The target is a DUF1330 domain-containing protein from Flavobacteriaceae.

Target sequence: MGEQHYVNMNTEQVSDFANNQSKDSVVMLNMVKYKAVVPETGMTGKESYKEYMRQATPFFLKANAEIVFYGSPKHMLIGPEEDILWDDVLIVKYNSVTDFMSMIMDKGYPSNLRAQALLDSRLIHCTPNQKK

Starting nanobody, numbered sequentially along its chain: EVQLVESGGGLVQPGGSLRLSCAASRFTISGAFLYWVRQAPGKGLEWVSEISAKDGTKKYPDSVKGRFTISRDNAKNTLYLQMNSLRPEDTAVYYCAALDLDPDSESYGPLLYRGQGTLVTVSS

Folding the sequences together gives this model.
């Protein structure tokens, strides 16, 4: 009896996203929950996620990524009566679907390192409601 | 408010050398991971160097290893790229970038900064 932990891409959703012909910018809402310890390295999940970010930065730059928000949830003001659900939230903007897809499809992109750091996550594609 | 400003680009003959500078304002580079990237005409961005905030480890792709050296001067808040044995294929706009993961940072803005670039042309 196991819980599903979402740390890898949903292939059907990725296919739908990749076929999106919009030229609008892409905003990715990232919500992450870190492992206490990453078995493969003995590091904490948070430190392993920082290492992922470090290794991913050349790919973020190539994709024109902008990290427009980084924060740690503190209070659930409206929602379930439980403590903080996610450890960190990152919002990342890309210029296009193509830029994001080229990044994650690059063989050097460290998706495995991201997955190793996390107990659970959400990666949600948003379209900006305000355009230039 | 944070700015990274590259300088030192220009025209140089093959085999020559240039030193690029990246001056940071309203951002302290000592705690950041620092990068140089470049974009050749008609091509995508290529990573050319990284220096670690943690231990100062320097990394390079094979295309520039042994010819390019990244360095920083924390007192001047400036990142450098020494480029030697330049080749026509090194012609590009060079950008510096910074990834700020330091928890003591007072910034609430973006964690990743990139400058506007400086043009390097290697040509006879």
């Amino acid at each position: 009896m196991g819980e599903q932990h979402y740390v890898n891409m949903n292939t059907e959703q990725v296919s739908d996203f990749a076929n999106n012909q919009s030229k609008d910018s892409v905003v990715m809402l990232n919500m992450v929950k870190y492992k206490a310890v990453v078995p493969e390295t003995g590091m904490t999940g948070k430190e392993s996620y920082k290492e992922y970010m470090r290794q991913a930065t050349p790919f973020f730059l190539k994709a024109n990524a902008e990290i427009v928000f980084y924060g740690s949830p503190k209070h659930m003001l409206i929602g379930p009566e439980e403590d903080i659900l996610w450890d960190d939230v990152l919002i990342v903007k890309y210029n296009s679907v193509t830029d994001f897809m080229s990044m994650i499809m690059d063989k050097g992109y460290p998706s495995n390192l991201r997955a190793q750091a996390l107990l659970d996550s959400r990666l949600i594609h948003c379209t900006p409601n305000q355009k230039k | 408010e944070v700015q990274l400003v590259e300088s030192g680009g220009g025209l140089v003959q093959p085999g020559g050398s240039l030193r690029l500078s990246c001056a940071a304002s309203r951002f302290t580079i000592s705690g950041a991971f620092l990068y140089w990237v470049r974009q050749a005409p008609g091509k995508g961005l290529e990573w050319v160097s990284e220096i670690s905030a943690k231990d100062g480890t320097k990394k390079y792709p094979d295309s520039v290893k042994g010819r390019f050296t990244i360095s920083r001067d924390n007192a001047k808040n400036t990142l450098y790229l020494q480029m030697n044995s330049l080749r026509p294929e090194d012609t590009a706009v060079y950008y510096c970038a910074a990834l700020d993961l330091d928890p003591d940072s007072e910034s609430y803005g973006p964690l990743l900064y990139r400058g506007q670039g400086t043009l390097v042309t290697v040509s006879s």

All structures here, and every gain, loss or lack of change in binding, are computed rather than measured.

## Candidate 1: K54Y/L101F

Both substitutions give the binder an aromatic ring. Lys54 in CDR2 has no steady partner, while Leu101 in CDR3 rests on target Lys50. The predicted effect is negative, so the starting design stays. The model cannot place this candidate reliably, leaving no contacts to explain the loss.

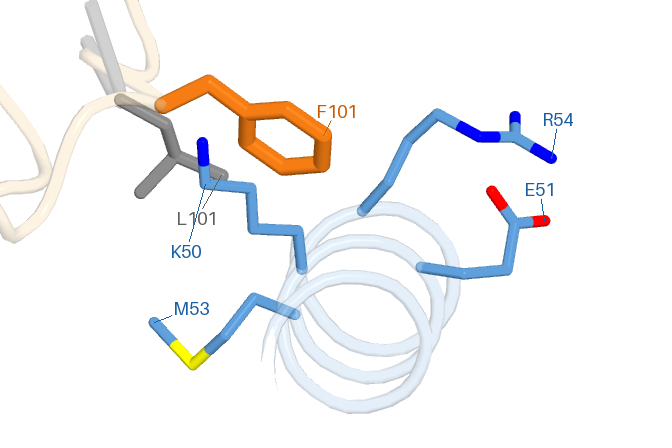
L101F near target Lys50, Glu51, Met53 and Arg54, with the old side chain gray, the new one orange and target residues blue. Each close-up shows one of several predicted models, with close polar atoms joined by dashes; the text counts only contacts that most of the models share.

## Candidate 2: Y108K

Binder Tyr108, a CDR3 residue without a lasting target contact, becomes lysine. Predicted binding is essentially unchanged, and the substitution is not kept. Lys108 finds no partner either, which probably explains the tolerance, although binder Leu99 now reaches target Arg54 and binder Arg114 hydrogen-bonds to the backbone of target Ala65.

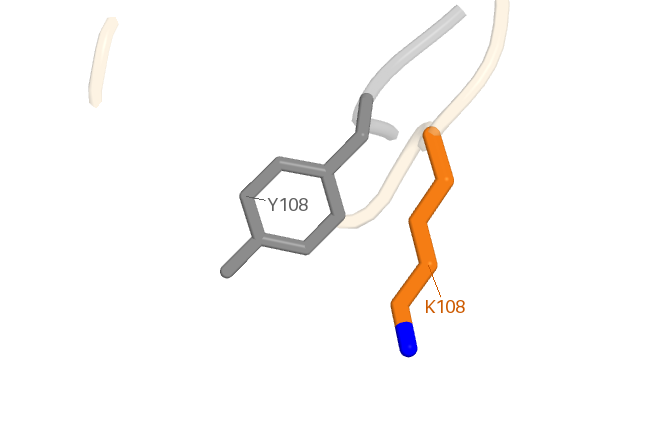
Y108K, with the old binder laid onto the new pose and no target residue close enough to draw.

## Candidate 3: L101F/Y108K

The same lysine now comes with phenylalanine in place of binder Leu101, the neighbor of target Lys50. This scores about level with the starting design, which is retained. Phe101 spreads across target Tyr49, Lys50, Met53 and Tyr70, so the ring appears to fit, but the wider contact brings no clear predicted gain here.

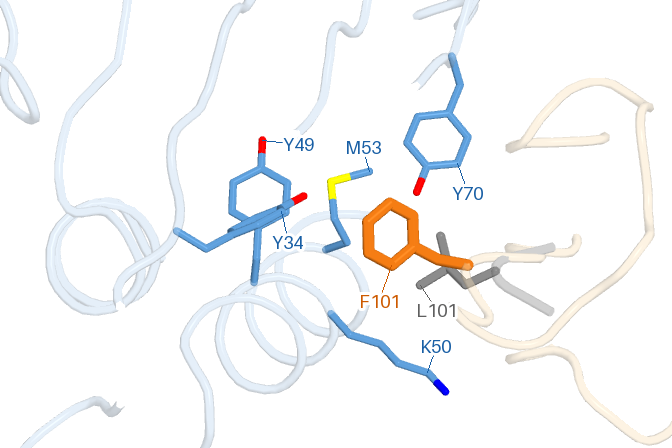
L101F among target Tyr34, Tyr49, Lys50, Met53 and Tyr70.

## Candidate 4: F33L/Y35L/L111I

In the binder's CDR1, Phe33 lies against target Arg54, and Tyr35 hydrogen-bonds to that arginine's backbone while covering target Thr57 and Pro58. In CDR3, Leu111 touches target Ile67 and Tyr70. With all three replaced, the candidate is expected to be a far weaker binder than the start and is dropped. No dependable complex emerges. Losing the rings against the target helix is a plausible cause, but the substitutions cannot be separated.

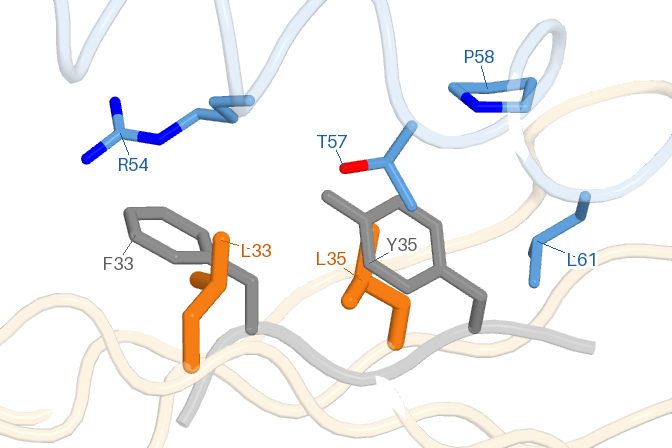
Y35L and F33L beside target Arg54, Thr57, Pro58 and Leu61.

## Candidate 5: Y35D

Only binder Tyr35 changes, where it meets target Arg54, Thr57 and Pro58. The candidate scores far below the start and is discarded. Its binding mode is uncertain, but aspartate is probably too short to reproduce the tyrosine's contacts, and it puts a charge where a ring covered proline.

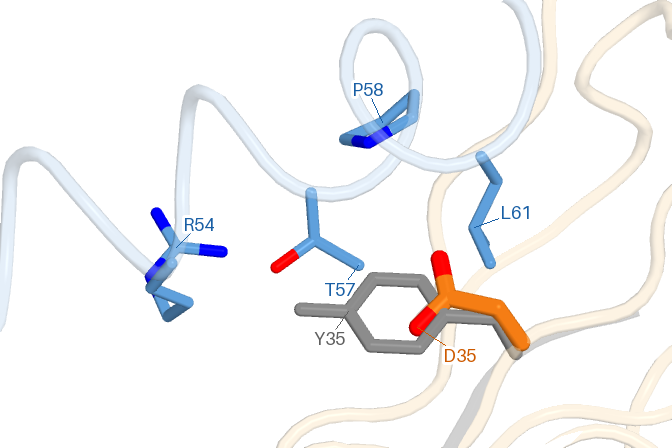
Y35D beside target Arg54, Thr57, Pro58 and Leu61.

## Candidate 6: L112F

Binder Leu112 in CDR3 sits against target Leu61 and Ile67. With phenylalanine there, predicted binding is much weaker than for the start, so leucine stays. No convincing placement is found. Since both side chains are hydrophobic, the likely problem is shape: a broad, rigid ring may not fit where branched leucine does.

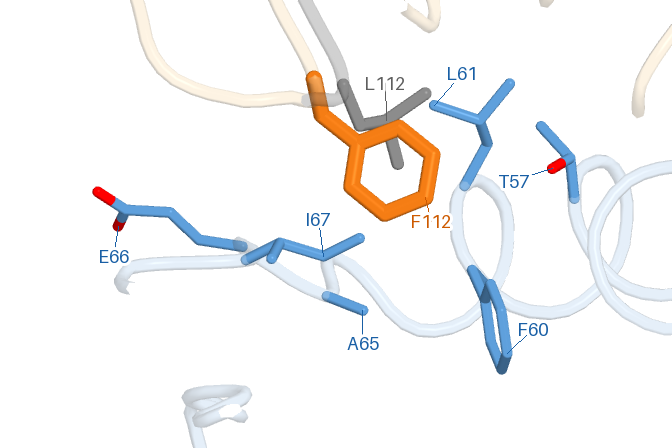
L112F near target Thr57, Phe60, Leu61 and Ile67.

## Candidate 7: L99N/P103E

In the binder's CDR3, Leu99 contacts target Met53, while Pro103 has no regular partner. Relative to the start, the predicted effect is strongly negative, and neither substitution survives. The complex is unresolved. Asparagine may suit the nonpolar methionine poorly, or losing proline may loosen the loop.

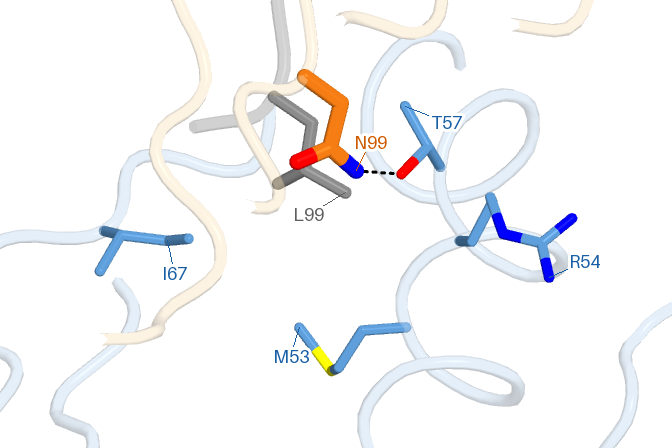
L99N near target Met53, Arg54, Thr57 and Ile67.

## Candidate 8: K54P/L101V/P110L

Binder Lys54 has no steady contact, Leu101 leans on target Lys50, and binder Pro110 grazes target Ile67. The candidate scores far below the start and is set aside, with no trustworthy pose. Adding one proline and removing another could reshape both loops, and valine shortens the reach at position 101, but no single cause is established.

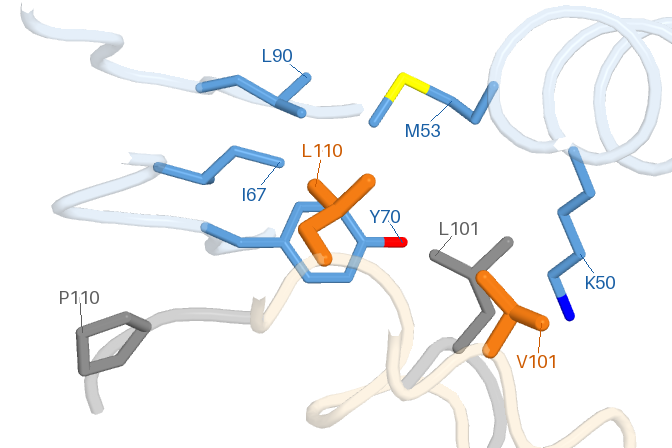
P110L and L101V laid onto the earlier design's pose, with target Lys50, Met53, Ile67, Tyr70 and Leu90.

## Candidate 9: K54Y/K59L/L101F

The substitutions of candidate 1 return, joined by a change at binder Lys59, whose positive charge in CDR2 lies close to that of target Arg54. This candidate is expected to be a stronger binder than the start and becomes the best design so far.

Binder Tyr54 lies against target Lys50 and Arg54 and hydrogen-bonds to both the side chain and backbone of target Glu51. Binder Phe101 covers target Tyr49, Lys50 and Met53, while Leu59 only brushes the arginine. Binder Leu111 loses target Tyr70. K59L is the sole difference from candidate 1, so it is decisive in this background, probably because relieving charge repulsion lets the new rings settle. Whether it would help alone is untested.

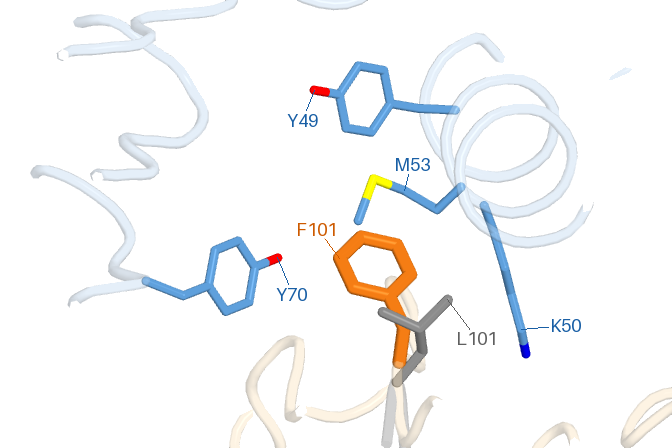
L101F against target Tyr49, Lys50, Met53 and Tyr70.

## Candidate 10: Y54V/G109A

Valine replaces binder Tyr54, which engages target Lys50, Glu51 and Arg54, and alanine replaces binder Gly109, which skims target Tyr70. Predicted binding is far weaker than for the best design so far, and both are rejected. The pose is uncertain. Valine cannot supply the tyrosine's side-chain hydrogen bonds, and alanine may also strain the CDR3 loop.

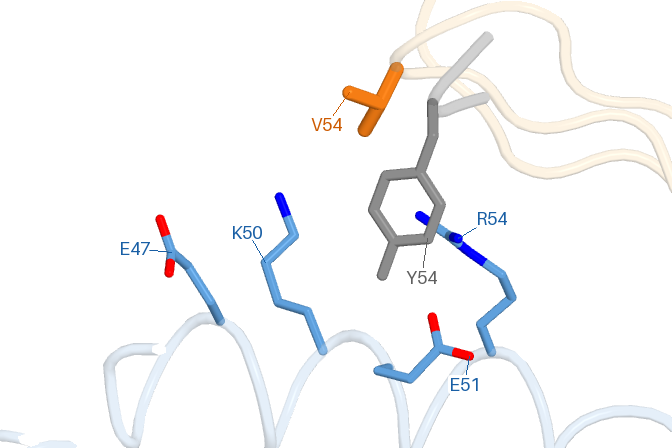
Y54V near target Glu47, Lys50, Glu51 and Arg54.

## Candidate 11: Y108K/L111A

Neither binder Tyr108 nor Leu111 holds a steady target contact in the best design so far. The predicted effect of replacing them is positive, and both substitutions are carried forward. Lys108 lightly touches target Tyr70, Ala111 just reaches target Ile67, and the binder's framework Val37 now meets target Leu61. A smaller residue at 111 may let the surfaces seat better. Y108K was neutral earlier, but in another background, so the credit cannot be divided.

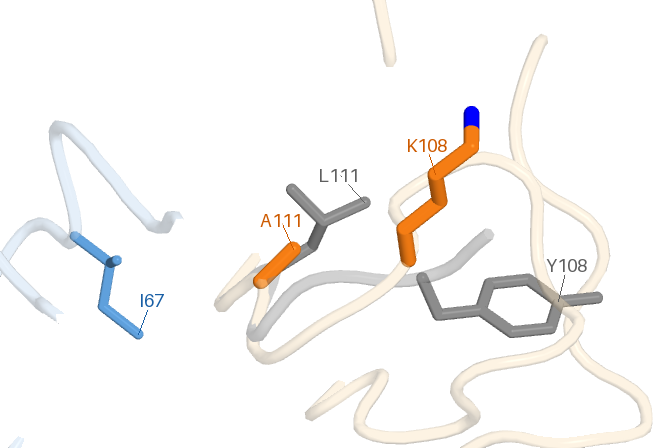
L111A and Y108K with target Ile67.

## Candidate 12: F101N

Binder Phe101, spanning target Tyr49, Lys50 and Met53, becomes a small polar asparagine. The candidate scores far below the best design so far, so the ring stays. Asn101 still contacts target Lys50 and hydrogen-bonds to its backbone, but leaves Tyr49 and Met53. Among other shifts, binder Tyr35 loses its hydrogen bond to target Arg54. The new polar bond apparently cannot replace broad nonpolar coverage.

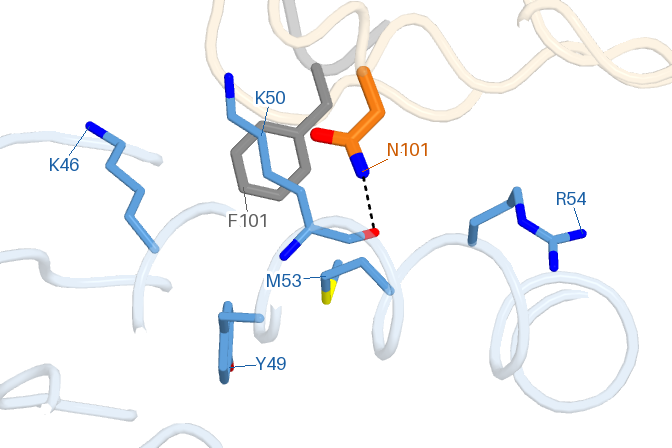
F101N near target Lys46, Tyr49, Lys50, Met53 and Arg54.

## Candidate 13: P110S

Binder Pro110 by now nestles against target Met53, Tyr70 and Leu90. With serine, predicted binding is stronger, making this the best design so far. Ser110 itself only grazes target Ile67. However, binder Phe101 extends onto target Tyr70 and Leu90, and binder Asp102 gains a salt bridge to target Lys50. Removing proline probably lets CDR3 rearrange so that the phenylalanine takes over the vacated surface.

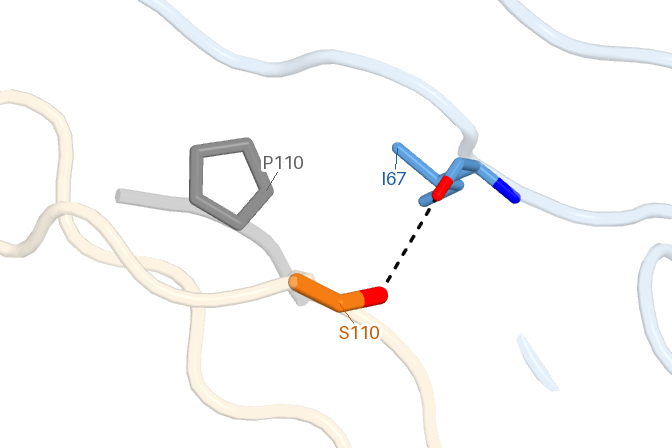
P110S near target Ile67, with the old binder laid onto the new pose.

## Candidate 14: D102E

Binder Asp102 lies against target Lys50, forms the salt bridge with it, and hydrogen-bonds through its own backbone to target Tyr70. The glutamate version is expected to be a weaker binder than the best design so far and is not adopted. Glu102 scarcely reaches the lysine, and binder Phe33 and Tyr54 lose contact with it too. Since the charge is unchanged, the extra methylene probably spoils the geometry.

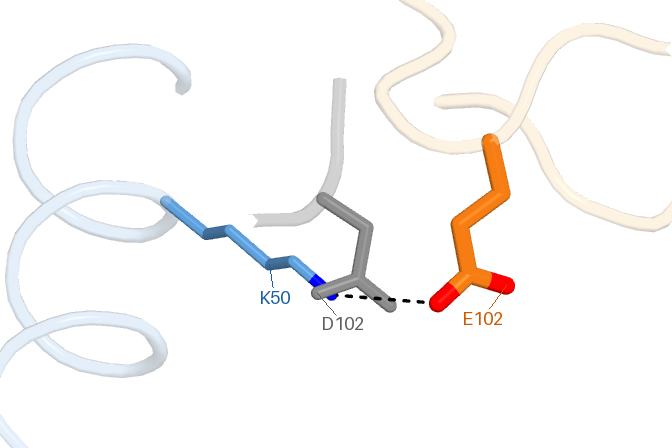
D102E beside target Lys50, with the old binder laid onto the new pose.

## Candidate 15: F33Q/Y35L

Binder Phe33 now covers target Lys50 and Arg54, and binder Tyr35 still engages target Arg54, Thr57 and Pro58. The predicted effect is sharply negative, leaving the best design so far in place. No reliable complex is obtained. Together with candidates 4 and 5, this suggests that the helix needs aromatic cover from CDR1, although only Tyr35 has been changed alone.

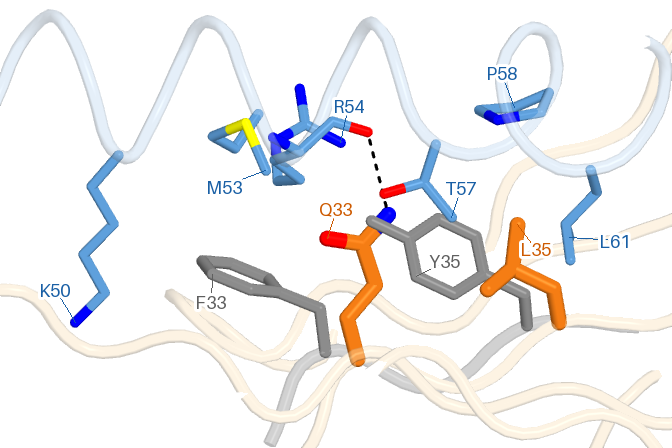
Y35L and F33Q near target Lys50, Arg54, Thr57 and Pro58.

## Candidate 16: F33Y/T57R/A111L

Binder Phe33 rests on target Lys50 and Arg54, binder Thr57 in CDR2 has no steady partner, and binder Ala111 contacts target Ile67. Predicted binding is much weaker than for the best design so far, and nothing is kept. Tyr33 retains only the arginine, Arg57 finds no partner, and Leu111 touches target Ile67 and Tyr70. Meanwhile binder Tyr54 loses its bond to the side chain of target Glu51, and binder Val37 leaves target Leu61. That last loss reverses the gain in candidate 11, hinting that bulk at 111 hinders seating, though the added hydroxyl or positive charge could also matter.

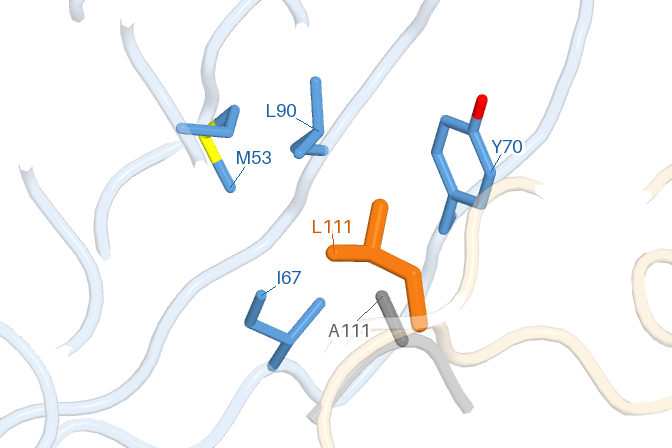
A111L near target Met53, Ile67, Tyr70 and Leu90.

## What this target wants from a binder

The best design overall is candidate 13, which carries K54Y/K59L/L101F/Y108K/P110S/L111A. It scores far above the start, and its interface is modelled with confidence.

Final sequence: EVQLVESGGGLVQPGGSLRLSCAASRFTISGAFLYWVRQAPGKGLEWVSEISAYDGTKLYPDSVKGRFTISRDNAKNTLYLQMNSLRPEDTAVYYCAALDFDPDSESKGSALYRGQGTLVTVSS

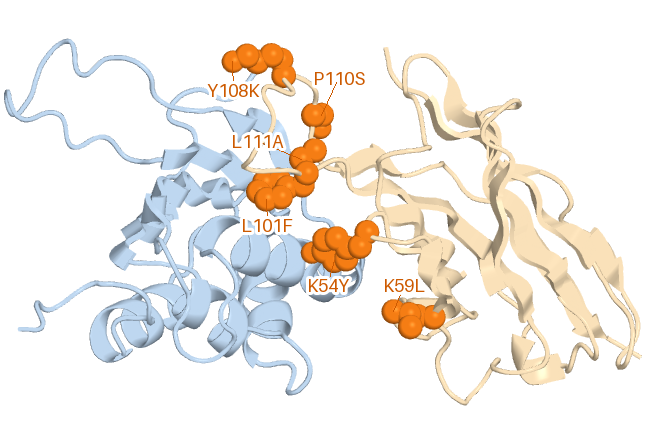
The whole final complex, with the target pale blue, the binder pale orange and side chains that differ from the start as orange spheres.

The predictions favor aromatic residues along the target's helical stretch from Tyr49 to Pro58. Binder Phe33 covers target Lys50 and Arg54, binder Tyr35 and Tyr54 combine packing with hydrogen bonds, and binder Phe101 spans the patch around target Met53 and Tyr70. Beside these, they favor aliphatic side chains: binder Leu99 on target Met53, binder Leu112 on target Leu61 and Ile67, and the binder's framework Val37 and Leu45 around that same leucine.

The target's positive charges are best met by well-placed acids, with binder Glu50 pairing with target Arg54 and binder Asp102 with target Lys50, and by an uncharged residue at binder position 59. Small side chains at binder positions 110 and 111 appear to help their neighbors fit.

In the binder, the predictions argue against lysine at 59, small or polar replacements for the interface rings, phenylalanine at 112 and a longer acid at 102.